# Tuning a minibinder against bacterial ATPase P

The target is ATPase P from bacteria, and the sequence here may be just one domain of it. The binding site covers a loop, the helix that follows it and a neighbouring helical patch.

Target: MLKLEIPGRSDILLKGIVFDMNGTLTVDGELAAKDRELLMLLAGKLEVYVLTADTFGTAATMFAGLPLEICRLKGQTGFLEKKKFIDSRDSSSLAAVGNGYNDHLMLQSAALGICVLGEEGAHPLTITHADLIVPSTGAALELFLHPLRLVAGLRR

Starting binder, 92 residues: GRISRARRRELEERRRELRREIGRILYKADYEDEPYDEEELKEYIELIEELEDEAFIDLAEQIKVPDEDREDKERLEELMAEYRAVVAELRQ

Co-folded model of the target and the binder:
């Protein structure tokens, strides 16, 4: 669990983080070695979920050995599936991290929405629904490893 | 112009009906590669009913109905045209 005491708004108690895979954790379908190391550290502190369509089965290899859950998305877009994933759980205890159009409802539903405006870009609706915007996968992961960064960005 | 309370209620009921009919077509197309599941359909419709009109329209435009499902494609086009008209009138 990660407790965020944020001046000017209600406190957040995070039990888990939900990541979209493509464009958020990966760039051009690849997870950087440093980001993999950060994920290992993060998964030791919080429940970590990775949402993916996994069309070619590469996610299992990519995240092998990491103590996280890979969740396969059904359907053509995953748009409603991502929202359902948050809504079917304790949404007040989840952060969500995304970049694309199909992430915006997931970010809206979570207690904390983070948009990665990185090399694959981010959709304006997902930016609009985010509580914070970060420039890279690594920056997103480090926010949760350094909670004072989260507090600094969210405080009023 | 402004619409009456009775007309507004009529349009809101029709919007709900249209979302359910459209949602059934979208579910079939969206999950084409999956076995049909009545409980999943129910959850899909419930999620669709929670969407704002713009998000619902975006979803419907995103889902591709296979060419071989020509009747579903034509029906979806008809229902979406009516849906847009209903929403436009509700916003007057």
């Amino acid at each position: 669990m990660l407790k965020l005491e944020i001046p000017g708004r209600s406190d957040i108690l995070l039990k888990g983080i939900v990541f979209d895979m493509n464009g958020t954790l990966t760039v051009d379908g690849e997870l950087a070695a440093k980001d993999r190391e950060l994920l290992m550290l993060l998964a030791g502190k919080l429940e970590v979920y990775v949402l993916t369509a996994d069309t070619f089965g590469t996610a299992a290899t990519m995240f092998a050995g990491l103590p996280l859950e890979i969740c396969r998305l059904k359907g053509q877009t995953g748009f409603l599936e991502k929202k359902k994933f948050i809504d079917s759980r304790d949404s007040s205890s989840l952060a969500a991290v995304g970049n694309g159009y199909n992430d915006h409802l997931m970010l809206q539903s979570a207690a904390l929405g983070i948009c990665v405006l990185g090399e694959e870009g981010a959709h304006p609706l997902t930016i609009t629904h985010a509580d914070l915007i970060v420039p890279s996968t690594g920056a997103a992961l480090e926010l949760f490893l350094h909670p004072l960064r989260l507090v600094a960005g969210l405080r009023r | 112009g402004r619409i009456s309370r009775a007309r507004r209620r009529e349009l809101e009921e029709r919007r709900r009906e249209l979302r359910r009919e459209i949602g059934r077509i979208l579910y079939k197309a969206d999950y084409e590669d999956e076995p049909y599941d009545e409980e999943e359909l129910k959850e899909y419709i419930e999620l669709i009913e929670e969407l704002e009109d713009e998000a619902f329209i975006d979803l419907a435009e995103q889902i591709k109905v296979p060419d071989e499902d020509r009747e579903d494609k034509e029906r979806l086009e008809e229902l979406m045209a009516e849906y847009r008209a209903v929403v436009a009138e509700l916003r007057q």

Every structure and every verdict on binding here is computed rather than measured.

At the start, binder residues A29, D30 and K64 hydrogen-bond to Q76 in the target's loop, with I63 alongside. The binder's second helix lies across target L80 and forms salt bridges with K74, K83 and K84, while its third helix meets target Y101 and N102. Each candidate is made from, and compared with, the working design, meaning the best one so far. All swaps are in the binder.

## The grip on Q76 and the scaffold behind it

Y44V + I63L is predicted to be strongly deleterious. Binder Y44 originally rests on target L80 and I63 on target Q76, but the model cannot place this candidate reliably. Valine has much less reach than tyrosine, and leucine branches differently from isoleucine, so either swap could spoil the fit.

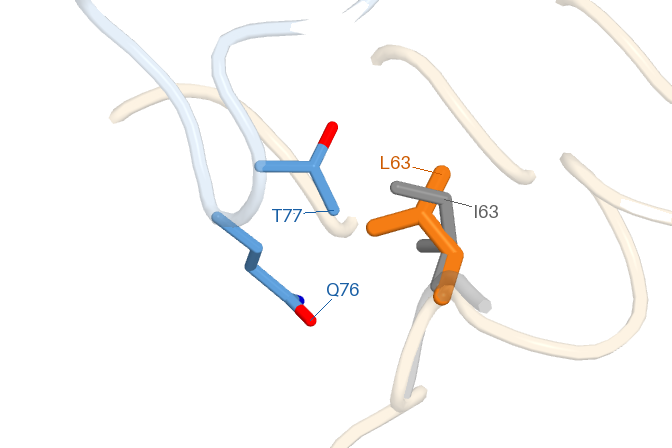
I63L is overlaid on the earlier pose near target Q76 and T77, with the old side chain gray, the new one orange and target residues blue. Each close-up shows one of several predicted models, with close polar atoms joined by dashes; only those that persist from model to model count as bonds in the text.

R19F is predicted to be neutral and is not kept. Neither arginine nor phenylalanine makes lasting contact with the target from this spot on the first helix. Elsewhere, the binder gains contact with target T77 and F79 and loses some with E81 and K84, to no apparent net effect.

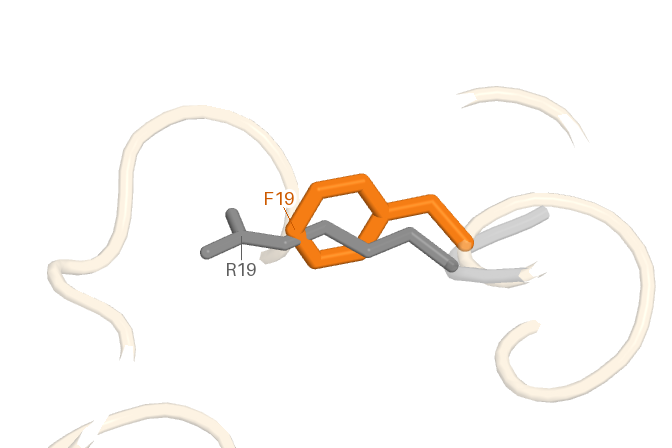
R19F is shown with the old binder laid onto the new pose and no target residue close enough to draw.

The model rates I48L + I63Y as much less likely to bind. Beforehand, binder I48 only grazes target L80 and I63 sits against target Q76; afterwards, no dependable complex emerges. A tyrosine ring may be too bulky beside the target's loop, though its effect cannot be separated from that of I48L.

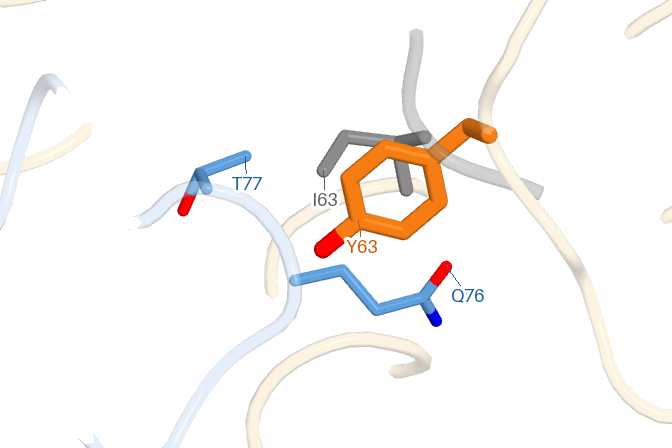
I63Y is shown beside target Q76 and T77.

D58Y + I63S is predicted to be very harmful. The candidate replaces an aspartate that touches and hydrogen-bonds to target Y101, and puts a small polar residue where isoleucine meets Q76. Its placement is uncertain, and either swap could be responsible.

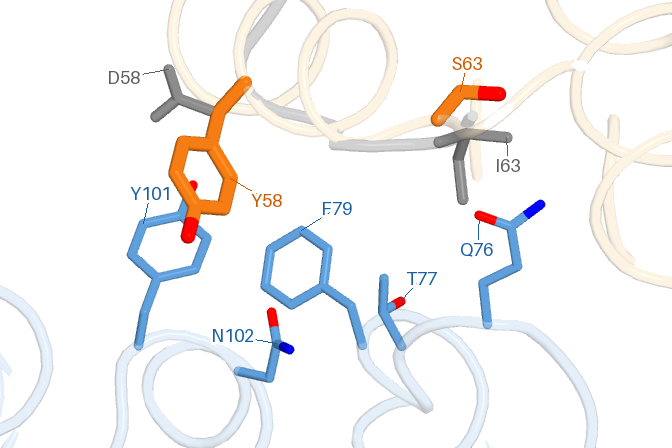
D58Y + I63S is overlaid on the earlier pose among target Q76, T77, F79, Y101 and N102.

For A29L + D30L, the predicted effect is severely damaging. Both original residues hydrogen-bond to target Q76 through their backbones, and D30 also bonds to the Q76 backbone through its side chain. Leucine cannot supply that side-chain bond, and the added bulk may crowd the loop, but no convincing pose is available to check either idea.

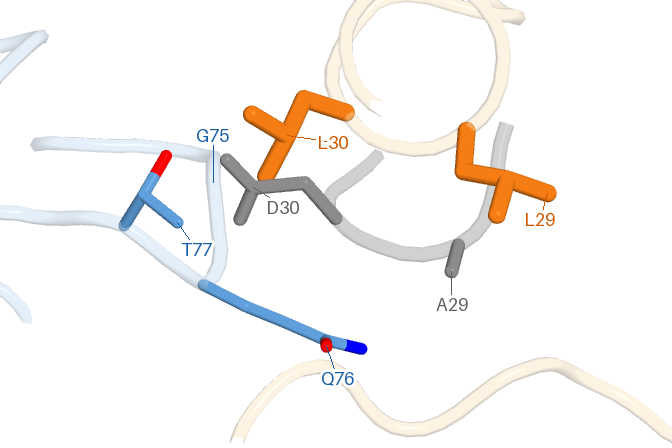
A29L + D30L is shown with target G75, Q76 and T77.

I63Q on its own is predicted to be deleterious. Where isoleucine nestles against target Q76, glutamine merely brushes T77. Binder A29 also loses its backbone bond to Q76, and binder Q62 its contact with T77, suggesting that the compact hydrophobic side chain helps seat the surrounding residues.

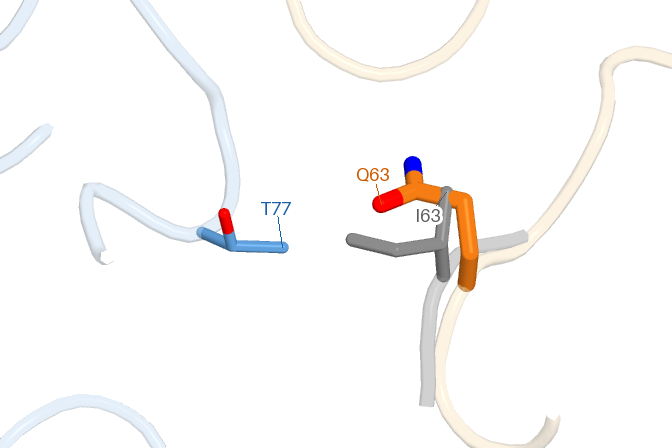
I63Q is shown near target T77, with the old binder laid onto the new pose.

E12K + R70E is predicted to be beneficial, and this candidate becomes the working design. Neither position, on the first and fourth helices respectively, steadily touches the target before or after. Binder Y31 loses its hydrogen bond to target E81 and binder L59 its contact with target F79, so the contacts do not explain the gain. The charge reversals might suit the binder's own fold, but neither can be credited alone.

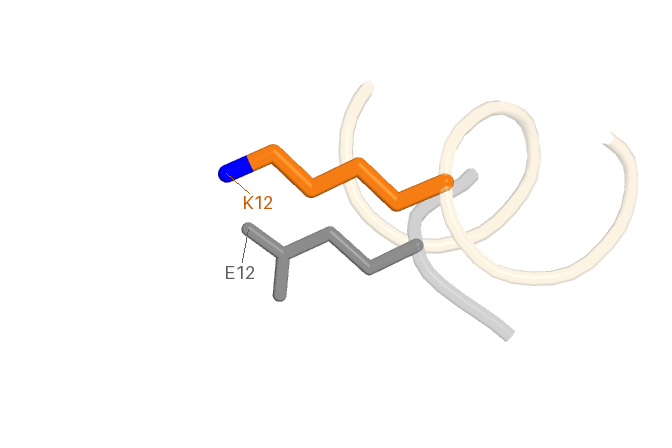
E12K is shown with no target residue near enough to draw.

## Polar contacts and the target's loop

D30N makes the binder far less likely to bind, by the model. Asparagine keeps the side-chain bond to the target's Q76 backbone and adds contacts with G75 and E81, but the backbone-to-backbone bond with Q76 disappears. So do the salt bridges from binder E40 and E43, although E34 gains one to target K74. Even at nearly the same size, a neutral amide seems to seat differently from a carboxylate, and the new contacts do not appear to compensate.

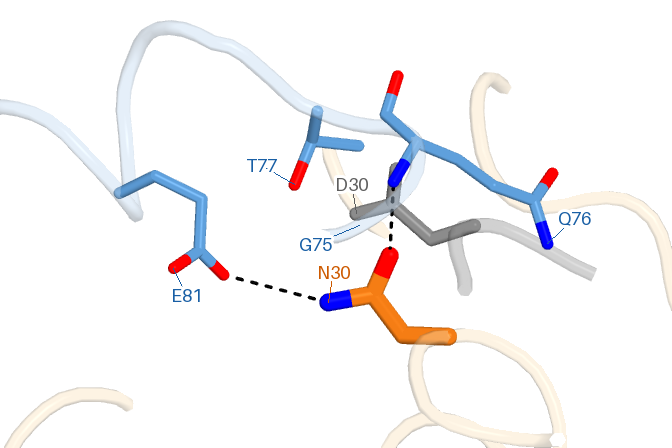
D30N is shown among target G75, Q76, T77 and E81.

E50D is predicted to be harmful. Glutamate forms a salt bridge with target K83, whereas aspartate, with the same charge but one methylene fewer, holds no steady contact. Shorter reach is the likely cause, though the bridge from binder E40 to target K74 is lost too.

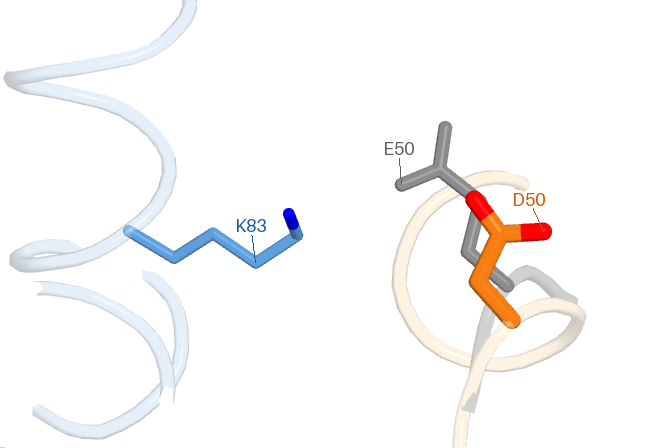
E50D is shown with target K83.

The prediction for D30I is strongly deleterious. The aspartate's hydrogen bonds to target Q76 give way to a complex the model cannot settle. Isoleucine has no side-chain acceptor, which probably makes it a poor partner for exposed loop backbone.

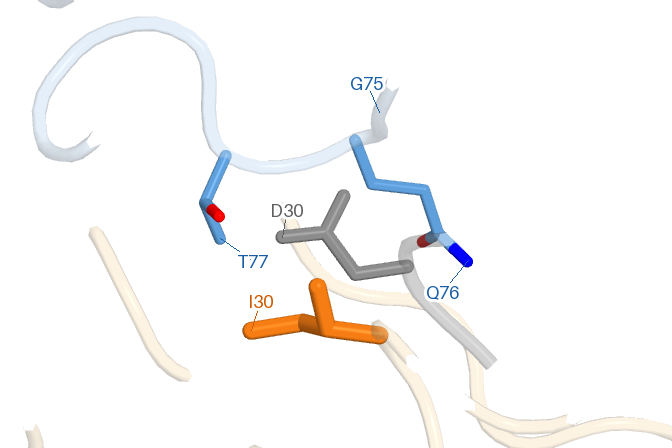
D30I is shown next to target G75, Q76 and T77.

I63N is predicted to be highly damaging. With the isoleucine that leans on target Q76 replaced, the binder finds no reliable position. Asparagine is similar in size but polar, so the outcome fits a need for hydrophobic surface here.

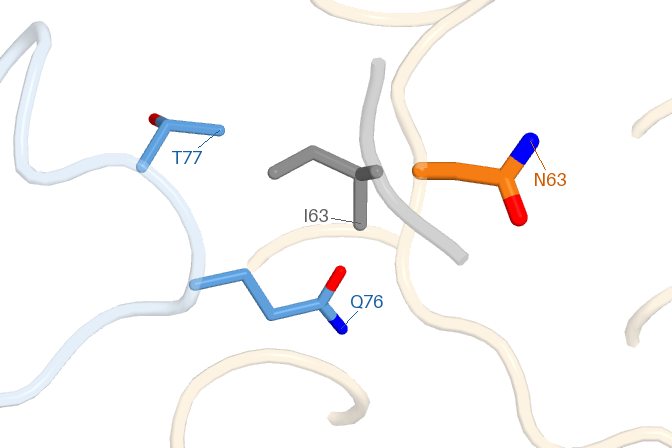
I63N is overlaid on the earlier pose beside target Q76 and T77.

With I63H, the candidate is much less likely to bind, by the model. Again there is no trustworthy pose, and a flat, polar ring appears unable to stand in for isoleucine against target Q76. The working design keeps I63.

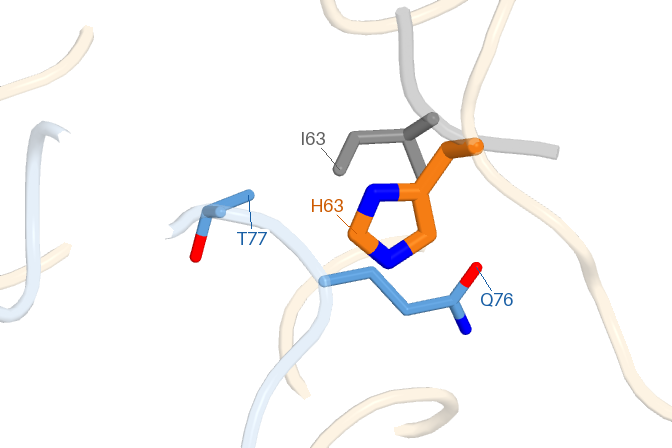
I63H is shown with target Q76 and T77.

## The third helix and the loop after it

D58E is predicted to be tolerated, with no clear gain, and is not carried forward. The longer side chain still touches target Y101 but moves its hydrogen bond to H123. Binder D30 gains bonds to target T77, while binder L51 and L59 lose contact with target L80, so the changes may roughly cancel.

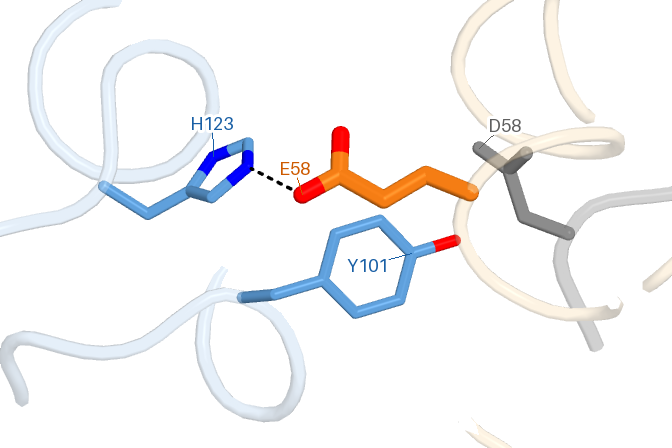
D58E is shown with target Y101 and H123.

K64Q is predicted to be harmless but no improvement, so lysine stays. Both residues bond to target Q76 through their backbone, which plausibly explains why this change of side chain matters so little.

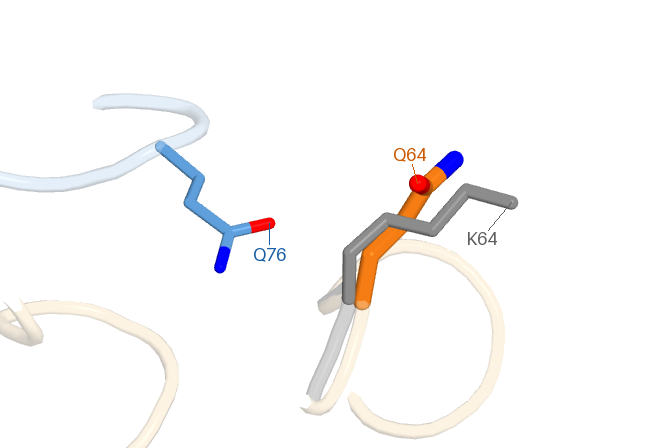
K64Q is shown beside target Q76.

## From target K74 across F79 and L80

E40M is predicted to be advantageous and joins the working design. This second-helix position gives up a salt bridge with target K74 and instead lies against L80. Exposed salt bridges often contribute little because water competes for both charges, so covering a leucine with flexible, nonpolar methionine may be the better trade. Binder D30 also gains hydrogen bonds to target T77, while binder D58 loses its bond to Y101 and L51 its contact with L80. Those T77 bonds also appear with the neutral D58E, so they seem unlikely to be the whole explanation.

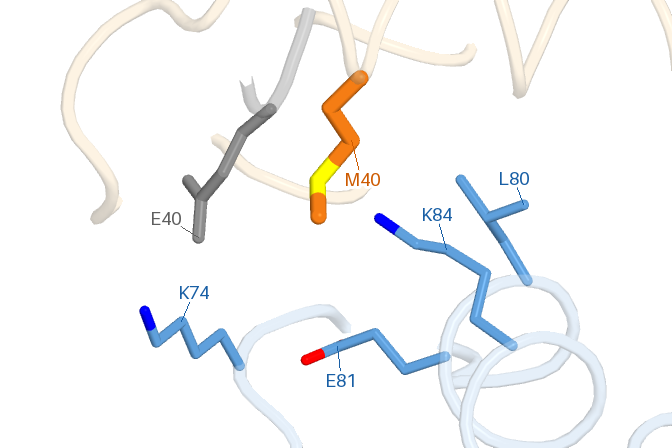
E40M is shown among target K74, L80, E81 and K84.

Y31N + K64Y is predicted to be very harmful. In the working design, binder Y31 lies along target K74 and G75 and again hydrogen-bonds to E81, whereas asparagine scarcely reaches G75. Binder Y64 retains the backbone bond to target Q76. That points toward the loss of the ring at position 31, although neither swap is tried alone.

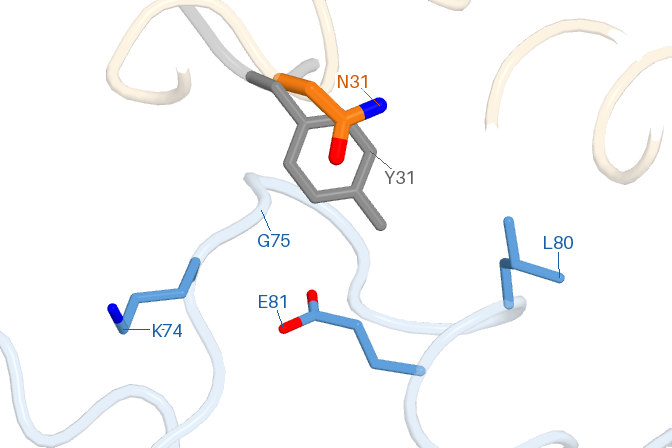
Y31N is shown with target K74, G75, L80 and E81.

L51F is predicted to be helpful and is kept. Leucine in this binder loop only skims target Y101, H104 and L105, while phenylalanine settles against F79 and L105. The larger ring probably fills a hydrophobic space between the target's helices that leucine leaves partly open.

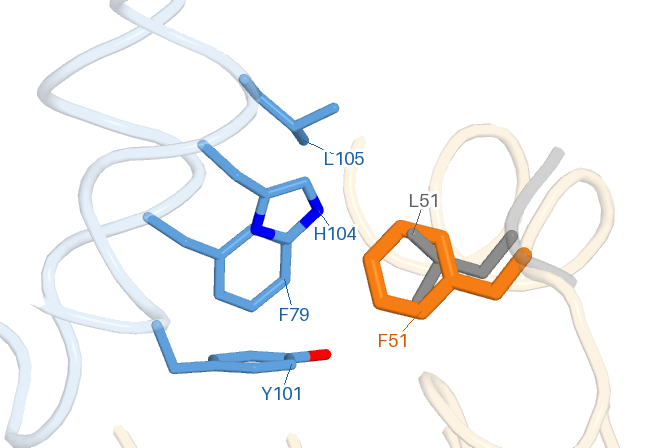
L51F is shown among target F79, Y101, H104 and L105.

## The whole interface

The best design overall carries E12K + E40M + L51F + R70E. By the model, it is far more likely to bind than the starting binder, and its interface is predicted with confidence.

Final binder: GRISRARRRELKERRRELRREIGRILYKADYEDEPYDEEMLKEYIELIEEFEDEAFIDLAEQIKVPDEDEEDKERLEELMAEYRAVVAELRQ

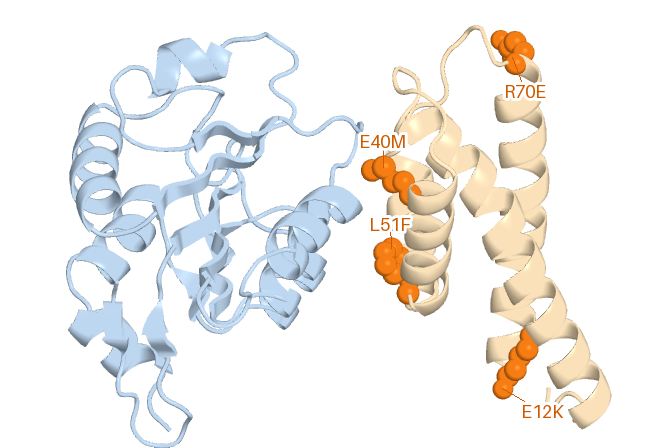
The final complex is shown with the target pale blue, the binder pale orange and the side chains that differ from the start as orange spheres.

At the target's K74 to T77 loop, the predictions favor precise hydrogen bonding and a close fit. Binder position 30 does best as aspartate, bonding to Q76 and T77, and position 63 as isoleucine, which ends up against T77. Tyrosine at 31 covers target K74 and G75 and bonds to E81, though the evidence for it comes from a paired swap. Binder A29 and K64 contribute through their backbones, and glutamine is tolerated at 64.

Over target F79, L80 and L105, the predictions favor hydrophobic cover: methionine at binder position 40 and phenylalanine at 51, alongside Y44, L47 and L59. Around the edge, binder E43 pairs with target K84, binder Q62 bonds to target N102, and either acidic residue suits position 58 beside target Y101. Glutamate is favored over aspartate at 50, although its bridge to target K83 is absent from the final interface.

The changes to avoid, on these predictions, are neutral or hydrophobic replacements for binder D30, polar replacements for I63 and, less certainly, smaller residues in place of Y31 or Y44.